# A nanobody against a putative rhamnosyl transferase

The surface our nanobody covers is a patch of helices and neighbouring loops, rich in charged side chains with a few aromatic ones among them. It belongs to a putative rhamnosyl transferase from Roseobacteraceae.

Target sequence: MLTIYQTRYSFFHPSPGWRSSASKEKDALFDAGRLERRAYFFEKVTLQSLADQTDEDFILNVLASEDMPKPFANRLTEACKDILGDRAHIIFGASEAPPRVHFRSYRWEHHSSEKWCAQVVLDDDDAVSMDFNEKLKAEAKSVESLRSRGEKFGCISFANGLTALFRDETLELHRLNKPAINLGLAIVAPSKSRYNLFNISHNNVPRDRPTRVIYSQTPYYIRSLHDDNDSRGRYQEDAVSPDSMMKYFPFLKHIVTEWKVLEVPKNK

Starting nanobody: QLQLVESGGGLVQAGGSMRLSCAASRNVFLAYVGWHRQAPGKQRELVAKIIAGITFYADSVKGRFTISRDNTKNTVYLQMNSLKVEDTAVYYCAAELATSLEPYWGQGTQVTVSS

A model of the two together, with the target as the first chain:
């Protein structure tokens, strides 16, 4: 079973139908401050969580804009090579094609030697637990047996995870339970299948497709929030200490040296 | 391995200004950059840092000190204005590569503020 993580990294694709705002949208996407922020979280959270995997046998495909500013394109390339080596591949894609076309074409050309794969959505600032890839492969074998009943693909969702709020020099962690969350959402299909997660509605996955939702006592993902305009105090409920989560997310050991950890309230 | 070399320290009168520089030995991006200081008999403390493209300052230096970086020269700066005697310390540069799990430290540069 081949596992393929698919990450959009500041990829510009204009909205269908009109282009009057396209130049402004591209300039905002390529703002240097924004790109530095994305690079930090991608390097220290997303890539590190993949480097920490107990099962190291996976592929990461990163989709970036072909016209991304060179210093940041070089930084992305160096970080992927240094952290994941040959497991990471970068697609510098033309803006005219949507993400689904870029990821599918690359998979068909480069990752179709095995009969079956699990395609996984992972945003460029999110993380997966150190046992995520191992668990995903085990669950994917169960979904493979369901395909003997004529299903085109099966879906796997991990309901239990964490939200990490990075704000005002501080870090907070909060429990999150969300079936069919688009973080770590996987489809199991033939390696040459035309289906991928970028051409189906994530909100409709449990309703429209056979979906194996994994409910566990342990968290399998971290969703990062670090935008300056988010609501303060929204995630103070269900708080957990980062120290208690380091056994699932070893990279947190470094993160807490750079961000102030807020104390966890005793009475959730 | 990455080496960091501080410069620009020395003796300055209270109310004066000084700019510290920190040069990296290789032309690589630094995921984290920071300035720390250690006064005699005290613990090393954070002065300023750039993380995730955001600057942070210790309360004791806000409005007086400015951290910046020049990615084309792999150089980090600390501009120190309105200096006080309490700013007297050895100033250390810290930085990280994308892959590093611990910061690299410079050897330090002495800053002495006289009244």
């Amino acid at each position: 079973m081949l596992t393929i993580y698919q990450t959009r990294y500041s990829f510009f694709h204009p909205s269908p139908g009109w282009r009057s705002s396209a130049s402004k949208e591209k300039d905002a996407l390529f703002d240097a401050g924004r790109l530095e922020r994305r690079a930090y979280f991608f390097e220290k959270v997303t890539l590190q969580s993949l480097a920490d995997q107990t099962d190291e046998d996976f592929i990461l495909n990163v989709l970036a804009s072909e016209d991304m500013p060179k210093p940041f394109a070089n930084r992305l390339t160096e970080a992927c090579k240094d952290i994941l080596g040959d497991r990471a591949h970068i697609i510098f894609g033309a803006s005219e094609a949507p993400p689904r076309v870029h990821f599918r074409s690359y998979r068909w050309e480069h990752h179709s030697s095995e009969k079956w794969c699990a395609q996984v959505v992972l945003d460029d600032d999110d993380a997966v637990s150190m046992d995520f890839n191992e668990k995903l492969k085990a669950e994917a074998k169960s979904v493979e047996s369901l395909r003997s009943r004529g299903e085109k693909f099966g879906c796997i969702s991990f309901a239990n995870g964490l939200t990490a709020l990075f704000r005002d020099e501080t870090l907070e962690l909060h429990r999150l339970n969300k079936p069919a969350i688009n973080l770590g959402l996987a489809i199991v299909a033939p390696s040459k299948s035309r289906y991928n997660l970028f051409n189906i509605s994530h909100n409709n996955v449990p309703r429209d497709r056979p979906t194996r939702v994994i409910y566990s006592q342990t968290p399998y993902y971290i969703r990062s929030l670090h935008d300056d305009n988010d609501s303060r105090g929204r995630y103070q409920e269900d708080a957990v200490s980062p120290d208690s989560m380091m056994k699932y997310f070893p990279f947190l050991k470094h993160i807490v040296t750079e961000w102030k950890v807020l104390e966890v309230p005793k009475n959730k | 391995q990455l080496q960091l070399v501080e410069s620009g320290g020395g003796l300055v009168q209270a109310g004066g200004s000084m700019r510290l520089s920190c040069a990296a030995s290789r032309n690589v991006f630094l995921a984290y950059v920071g300035w720390h200081r250690q006064a005699p008999g005290k613990q090393r403390e954070l002065v300023a840092k750039i993380i995730a493209g955001i600057t942070f300052y210790a309360d004791s230096v806000k409005g007086r000190f400015t951290i910046s970086r020049d990615n084309t020269k792999n150089t980090v700066y600390l501009q120190m204005n309105s200096l006080k005697v309490e700013d007297t310390a050895v100033y250390y540069c810290a930085a990280e590569l994308a892959t590093s799990l611990e910061p690299y430290w410079g050897q330090g540069t002495q800053v002495t503020v006289s009244s």

All structures and outcomes here are computed, and experiments might show something different. Each mutant is built on and compared with the template, the best design so far. Numbering runs sequentially along each chain, and residues are the binder's unless assigned to the target.

## CDR3 near the target's D82 and I83

If T99S were the only difference from the starting design, would binding stay the same?

Result: No, predicted binding rises sharply. T99 rests against the target's D82 and I83, whereas serine, a methyl group smaller, only grazes them. Perhaps this spot is cramped. T99S enters the template.

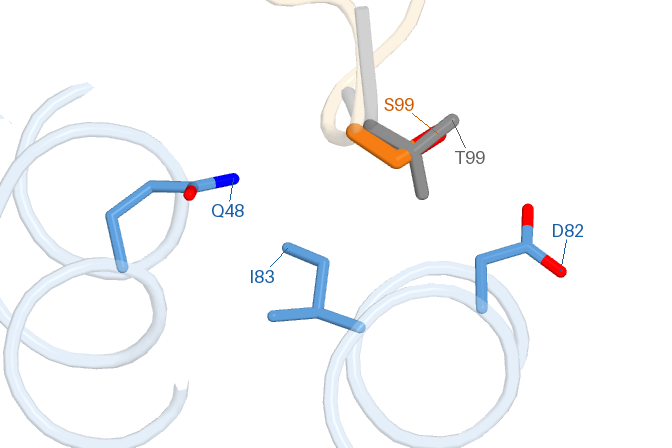
T99S beside the target's Q48, D82 and I83, with the old side chain gray, the new orange and target residues blue. Only one of the repeated predictions is pictured each time, with dashes for its possible hydrogen bonds; the text goes by what most predictions agree on, which may be fewer bonds.

## The phenylalanines of CDR1 and CDR2

Should we welcome F29G + F56Y, or worry about it?

Result: Worry, as binding is predicted to be far worse. Glycine removes the ring that lies against the target's E36 and R75, while Y56 keeps the target's E169 but loses D168. New contacts elsewhere, including a backbone hydrogen bond from L30 to the target's R75, evidently cannot compensate. We cannot apportion the blame, and keep neither change.

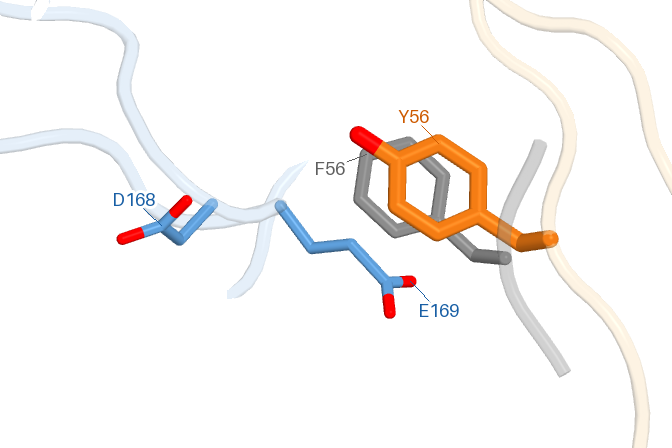
F56Y beside the target's D168 and E169.

## Along CDR3

Would the L97T mutant outcompete the template?

Result: Plausibly yes, it is predicted to bind better. Both residues hydrogen-bond to the target's K44 through their backbone, and F29 merely trades the target's E36 for P71, so the contacts do not explain the gain. L97T is carried forward.

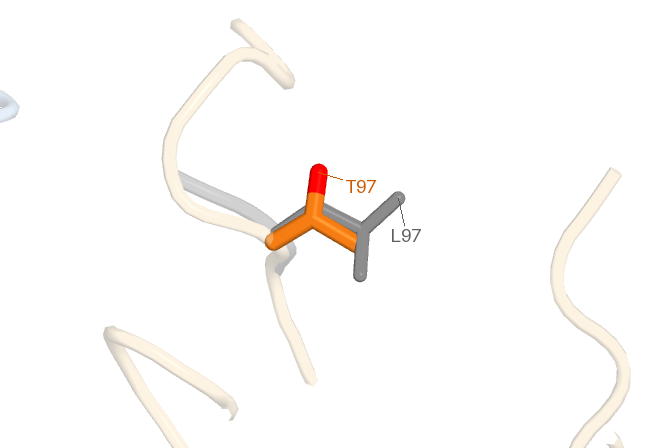
L97T, with no target residue near enough to draw.

How would you classify the effect of L101D on affinity: enhancing, neutral or detrimental?

Result: Strongly detrimental, by prediction. The backbone hydrogen bond from position 101 to the target's H254 disappears, as does the bond from K49 to the backbone of the target's E258. A negative charge may be unwelcome near this acidic stretch. L101 stays.

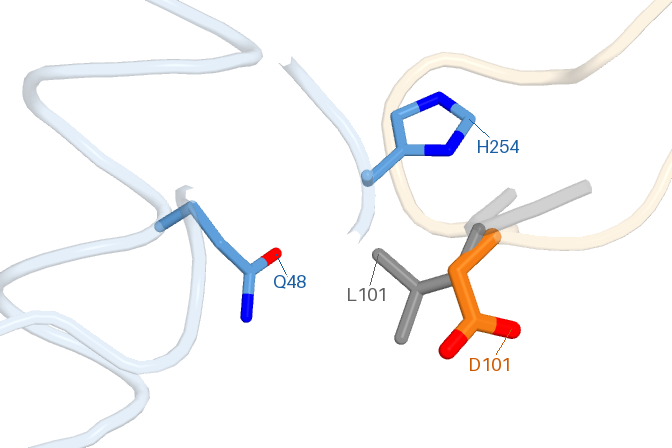
L101D beside the target's Q48 and H254.

With S99M as the only change, would binding hold steady?

Result: No, it is expected to fall steeply. In this template S99 touches the target's D82, but the mutant cannot be placed reliably. Serine outperforms both threonine and methionine, which suggests limited room, and we keep it.

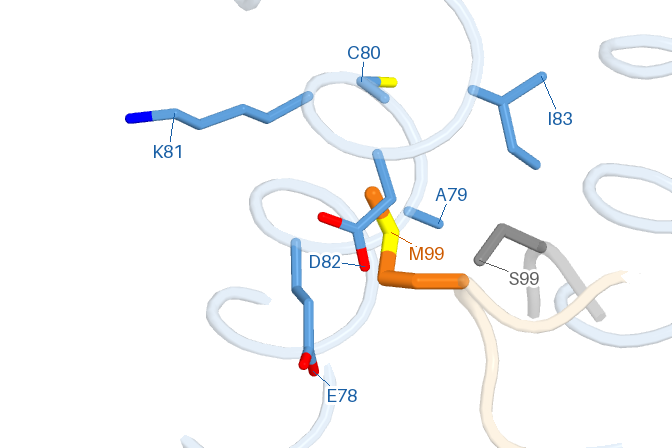
S99M laid onto the template's pose, near the target's A79, D82 and I83.

## CDR2 and the start of CDR3

Is G53Y cause for hope or for concern?

Result: Concern, since modelled binding is far worse. G53 just brushes the target's E36, and tyrosine leaves the binding arrangement uncertain. The loop may need glycine's small size or its backbone freedom. G53 remains.

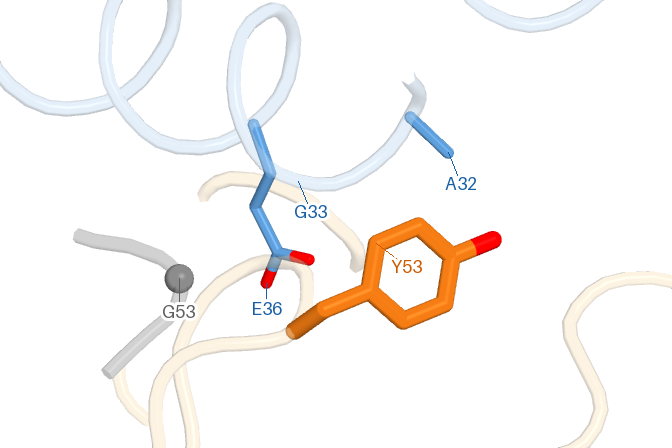
G53Y laid onto the template's pose, near the target's A32, G33 and E36.

Would F56N beat the template in a contest for the target?

Result: No, it is predicted to lose heavily. F56 lies against the target's D168 and E169, while the mutant has no dependable placement. A small amide probably cannot replace the ring's broad surface, so we keep F56.

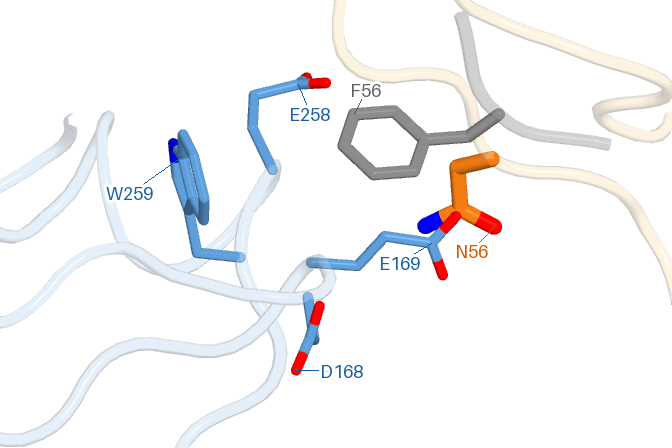
F56N with the target's D168, E169, E258 and W259.

If we make I54R + E96S together, does binding remain the same?

Result: No, it is predicted to increase. E96 forms a salt bridge with the target's K44 and a hydrogen bond with its H254, but sits near its negatively charged E258. Neutral S96 hydrogen-bonds to both K44 and E258. Meanwhile, R54 replaces isoleucine's packing against the target's R37 with a close approach of like charges. Relief of repulsion at 96 is an appealing explanation, but neither change is tested alone. Both join the template.

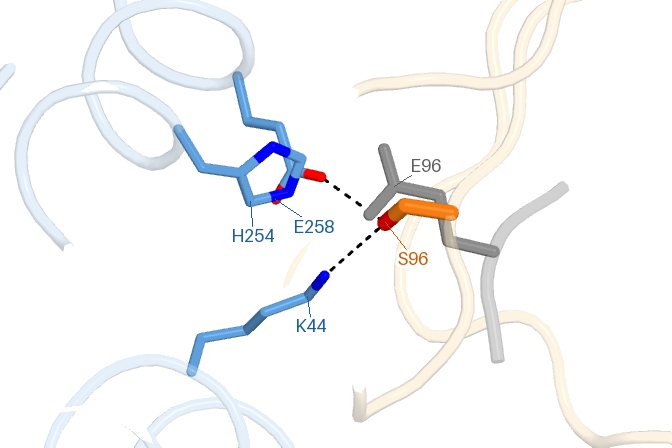
E96S beside the target's K44, H254 and E258.

Does F56K deserve optimism or caution?

Result: Caution, as predicted binding worsens. Lysine keeps contact with the target's E169 and adds a salt bridge to its D168. An ion pair must pay to shed water, and may be worth less here than the ring's packing. F56 stays.

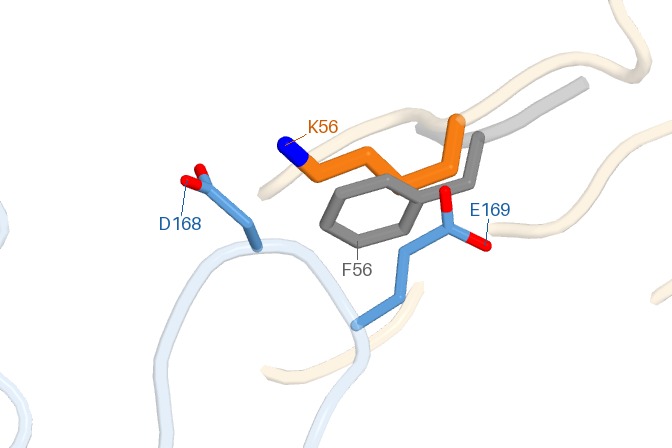
F56K beside the target's D168 and E169.

## Around the target's Y40, E258 and W259

Would the Y32N mutant win the target from the template?

Result: No, it is expected to bind far more weakly. The ring's packing against the target's E258 becomes a hydrogen bond, while S96 loses its own bond to E258 and A98 its backbone bond to the target's Q48. Tyrosine may help organise these neighbours, and it is retained.

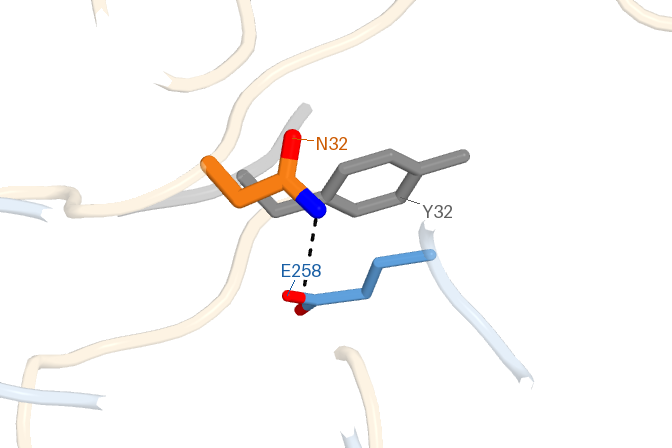
Y32N beside the target's E258.

Is A52G enhancing, neutral or detrimental?

Result: About neutral for predicted affinity. Alanine nestles against the target's Y40, F41 and W259, whereas glycine only skims its E36, R37 and Y40. L101 regains a backbone bond to the target's H254, absent since I54R + E96S, which might offset the loss. The template keeps A52.

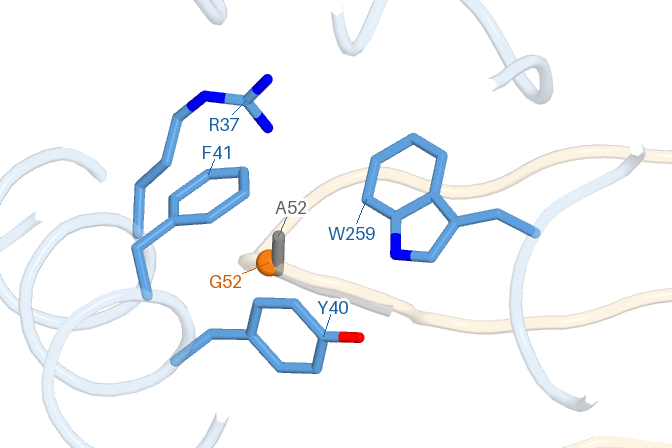
A52G among the target's R37, Y40, F41 and W259.

## CDR3 near the target's H254

If E102N were the sole difference, would binding be unchanged?

Result: Yes, computed binding is about the same. Either side chain scarcely reaches the target's H254, so this charge seems to matter little. The change is not adopted.

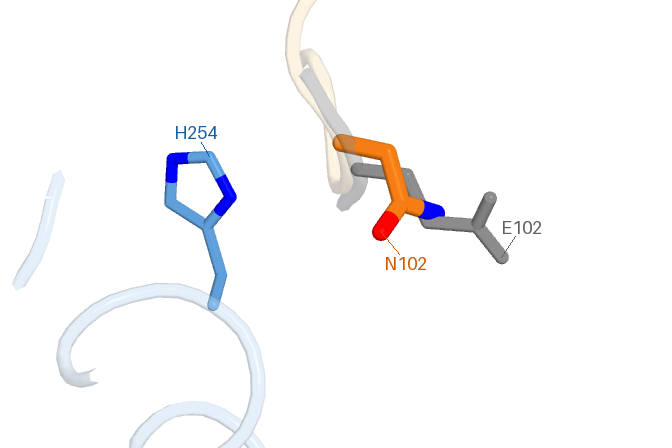
E102N near the target's H254.

Should L101H please us or trouble us?

Result: Neither, as it seems to leave predicted binding alone. Leucine lightly touches the target's Q48 and H254, and histidine bonds to H254 through the backbone, which asks little of the side chain. We stay with L101.

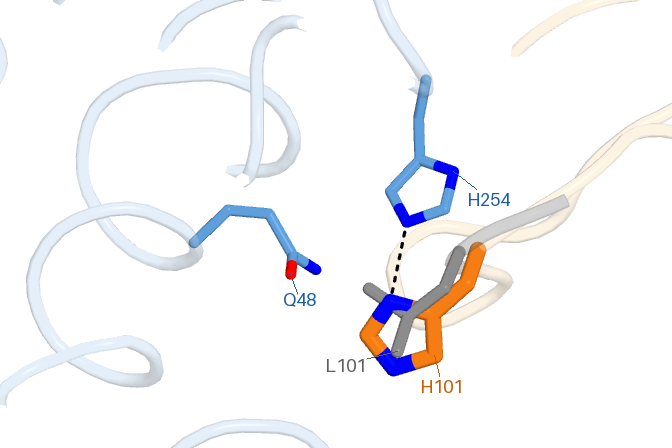
L101H beside the target's Q48 and H254.

## CDR2 and CDR3 together

Would I51L + A98L outcompete the template?

Result: No, it is predicted to fall far behind. I51 fits against the target's Y40, E258 and W259, and A98 against its E43 and A79. The mutant finds no trustworthy fit. Altered branching at 51 or added bulk at 98 could be responsible, and we take neither change.

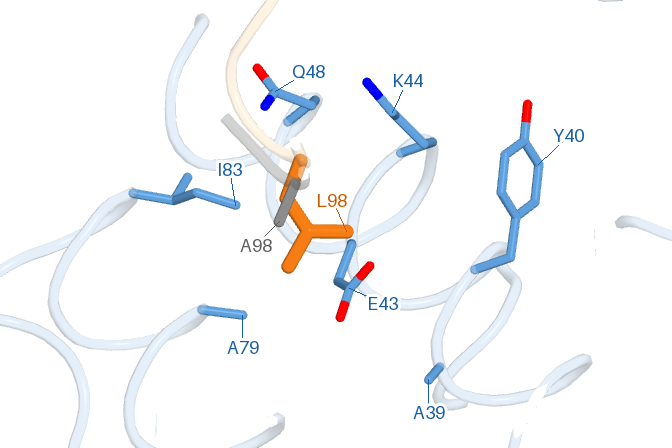
A98L laid onto the template's pose, near the target's E43, K44, Q48 and A79.

Where does R54I + S99T belong: enhancing, neutral or detrimental?

Result: Detrimental, with a large predicted loss. Isoleucine removes the like charge beside the target's R37 but hardly contacts it, and threonine again presses on the target's D82 and I83. The earlier T99S result points to position 99, although 54 may contribute. R54 and S99 remain.

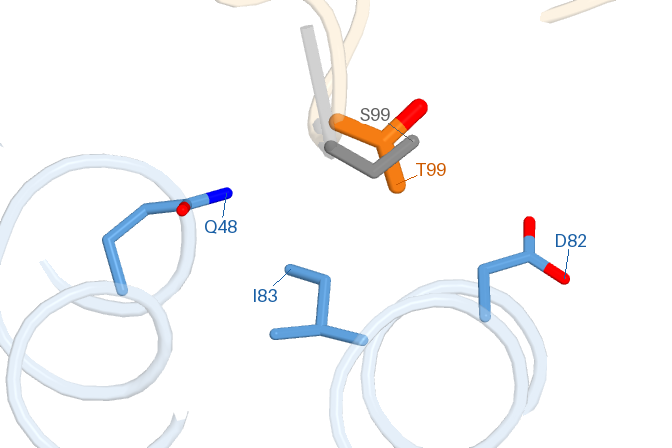
S99T beside the target's Q48, D82 and I83.

Would binding stay level with F56Y + S100D?

Result: No, it is predicted to decrease. Y56 keeps the ring's packing and adds a hydrogen bond to the backbone of the target's D168. Position 100 goes from glancing contacts to a backbone bond with the target's K44. These gains do not explain the loss, and both changes are dropped.

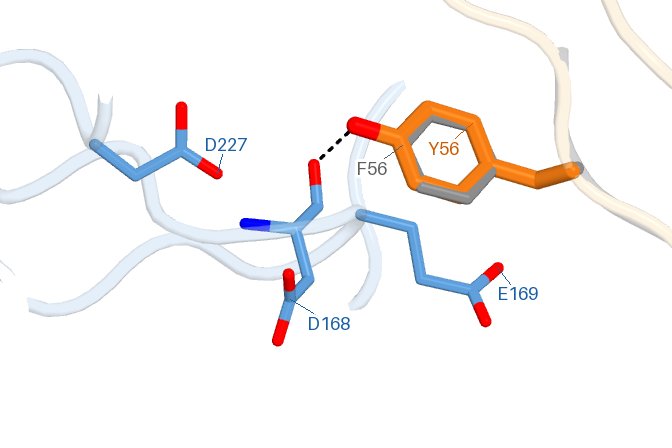
F56Y with the target's D168, E169 and D227.

## The whole interface

The best design carries I54R + E96S + L97T + T99S and is predicted to bind far better than the start.

Final sequence: QLQLVESGGGLVQAGGSMRLSCAASRNVFLAYVGWHRQAPGKQRELVAKIIAGRTFYADSVKGRFTISRDNTKNTVYLQMNSLKVEDTAVYYCAASTASSLEPYWGQGTQVTVSS

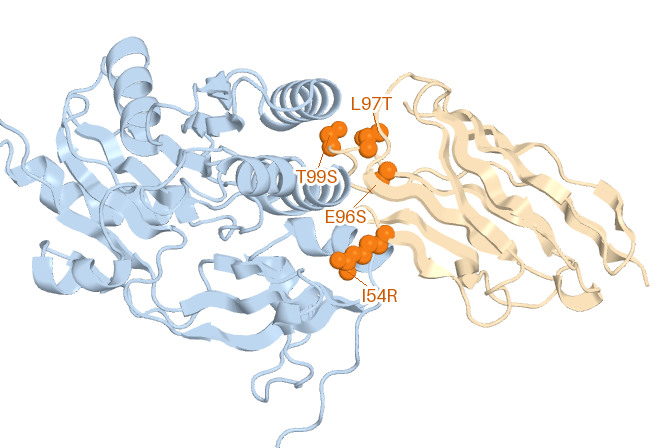
The final complex, with the target pale blue, the binder pale orange and side chains that differ from the start as orange spheres.

What does this target want? In CDR3, the predictions favor small polar residues: serine at 99 beside the target's D82 and I83, threonine at 97, and, in combination with R54, serine at 96 between the target's K44 and E258. They also favor aromatic packing, with Y32 on the target's E258 and F56 on its D168 and E169. F29, I51 and A98 supply further nonpolar contact, though each is changed only as part of a pair.

Positions 52, 101 and 102 allow some latitude. The predictions argue against bulk at 53 or 99, an acid at 101, and trading the rings at 32 or 56 for polar side chains, even when the trade offers a hydrogen bond or a salt bridge.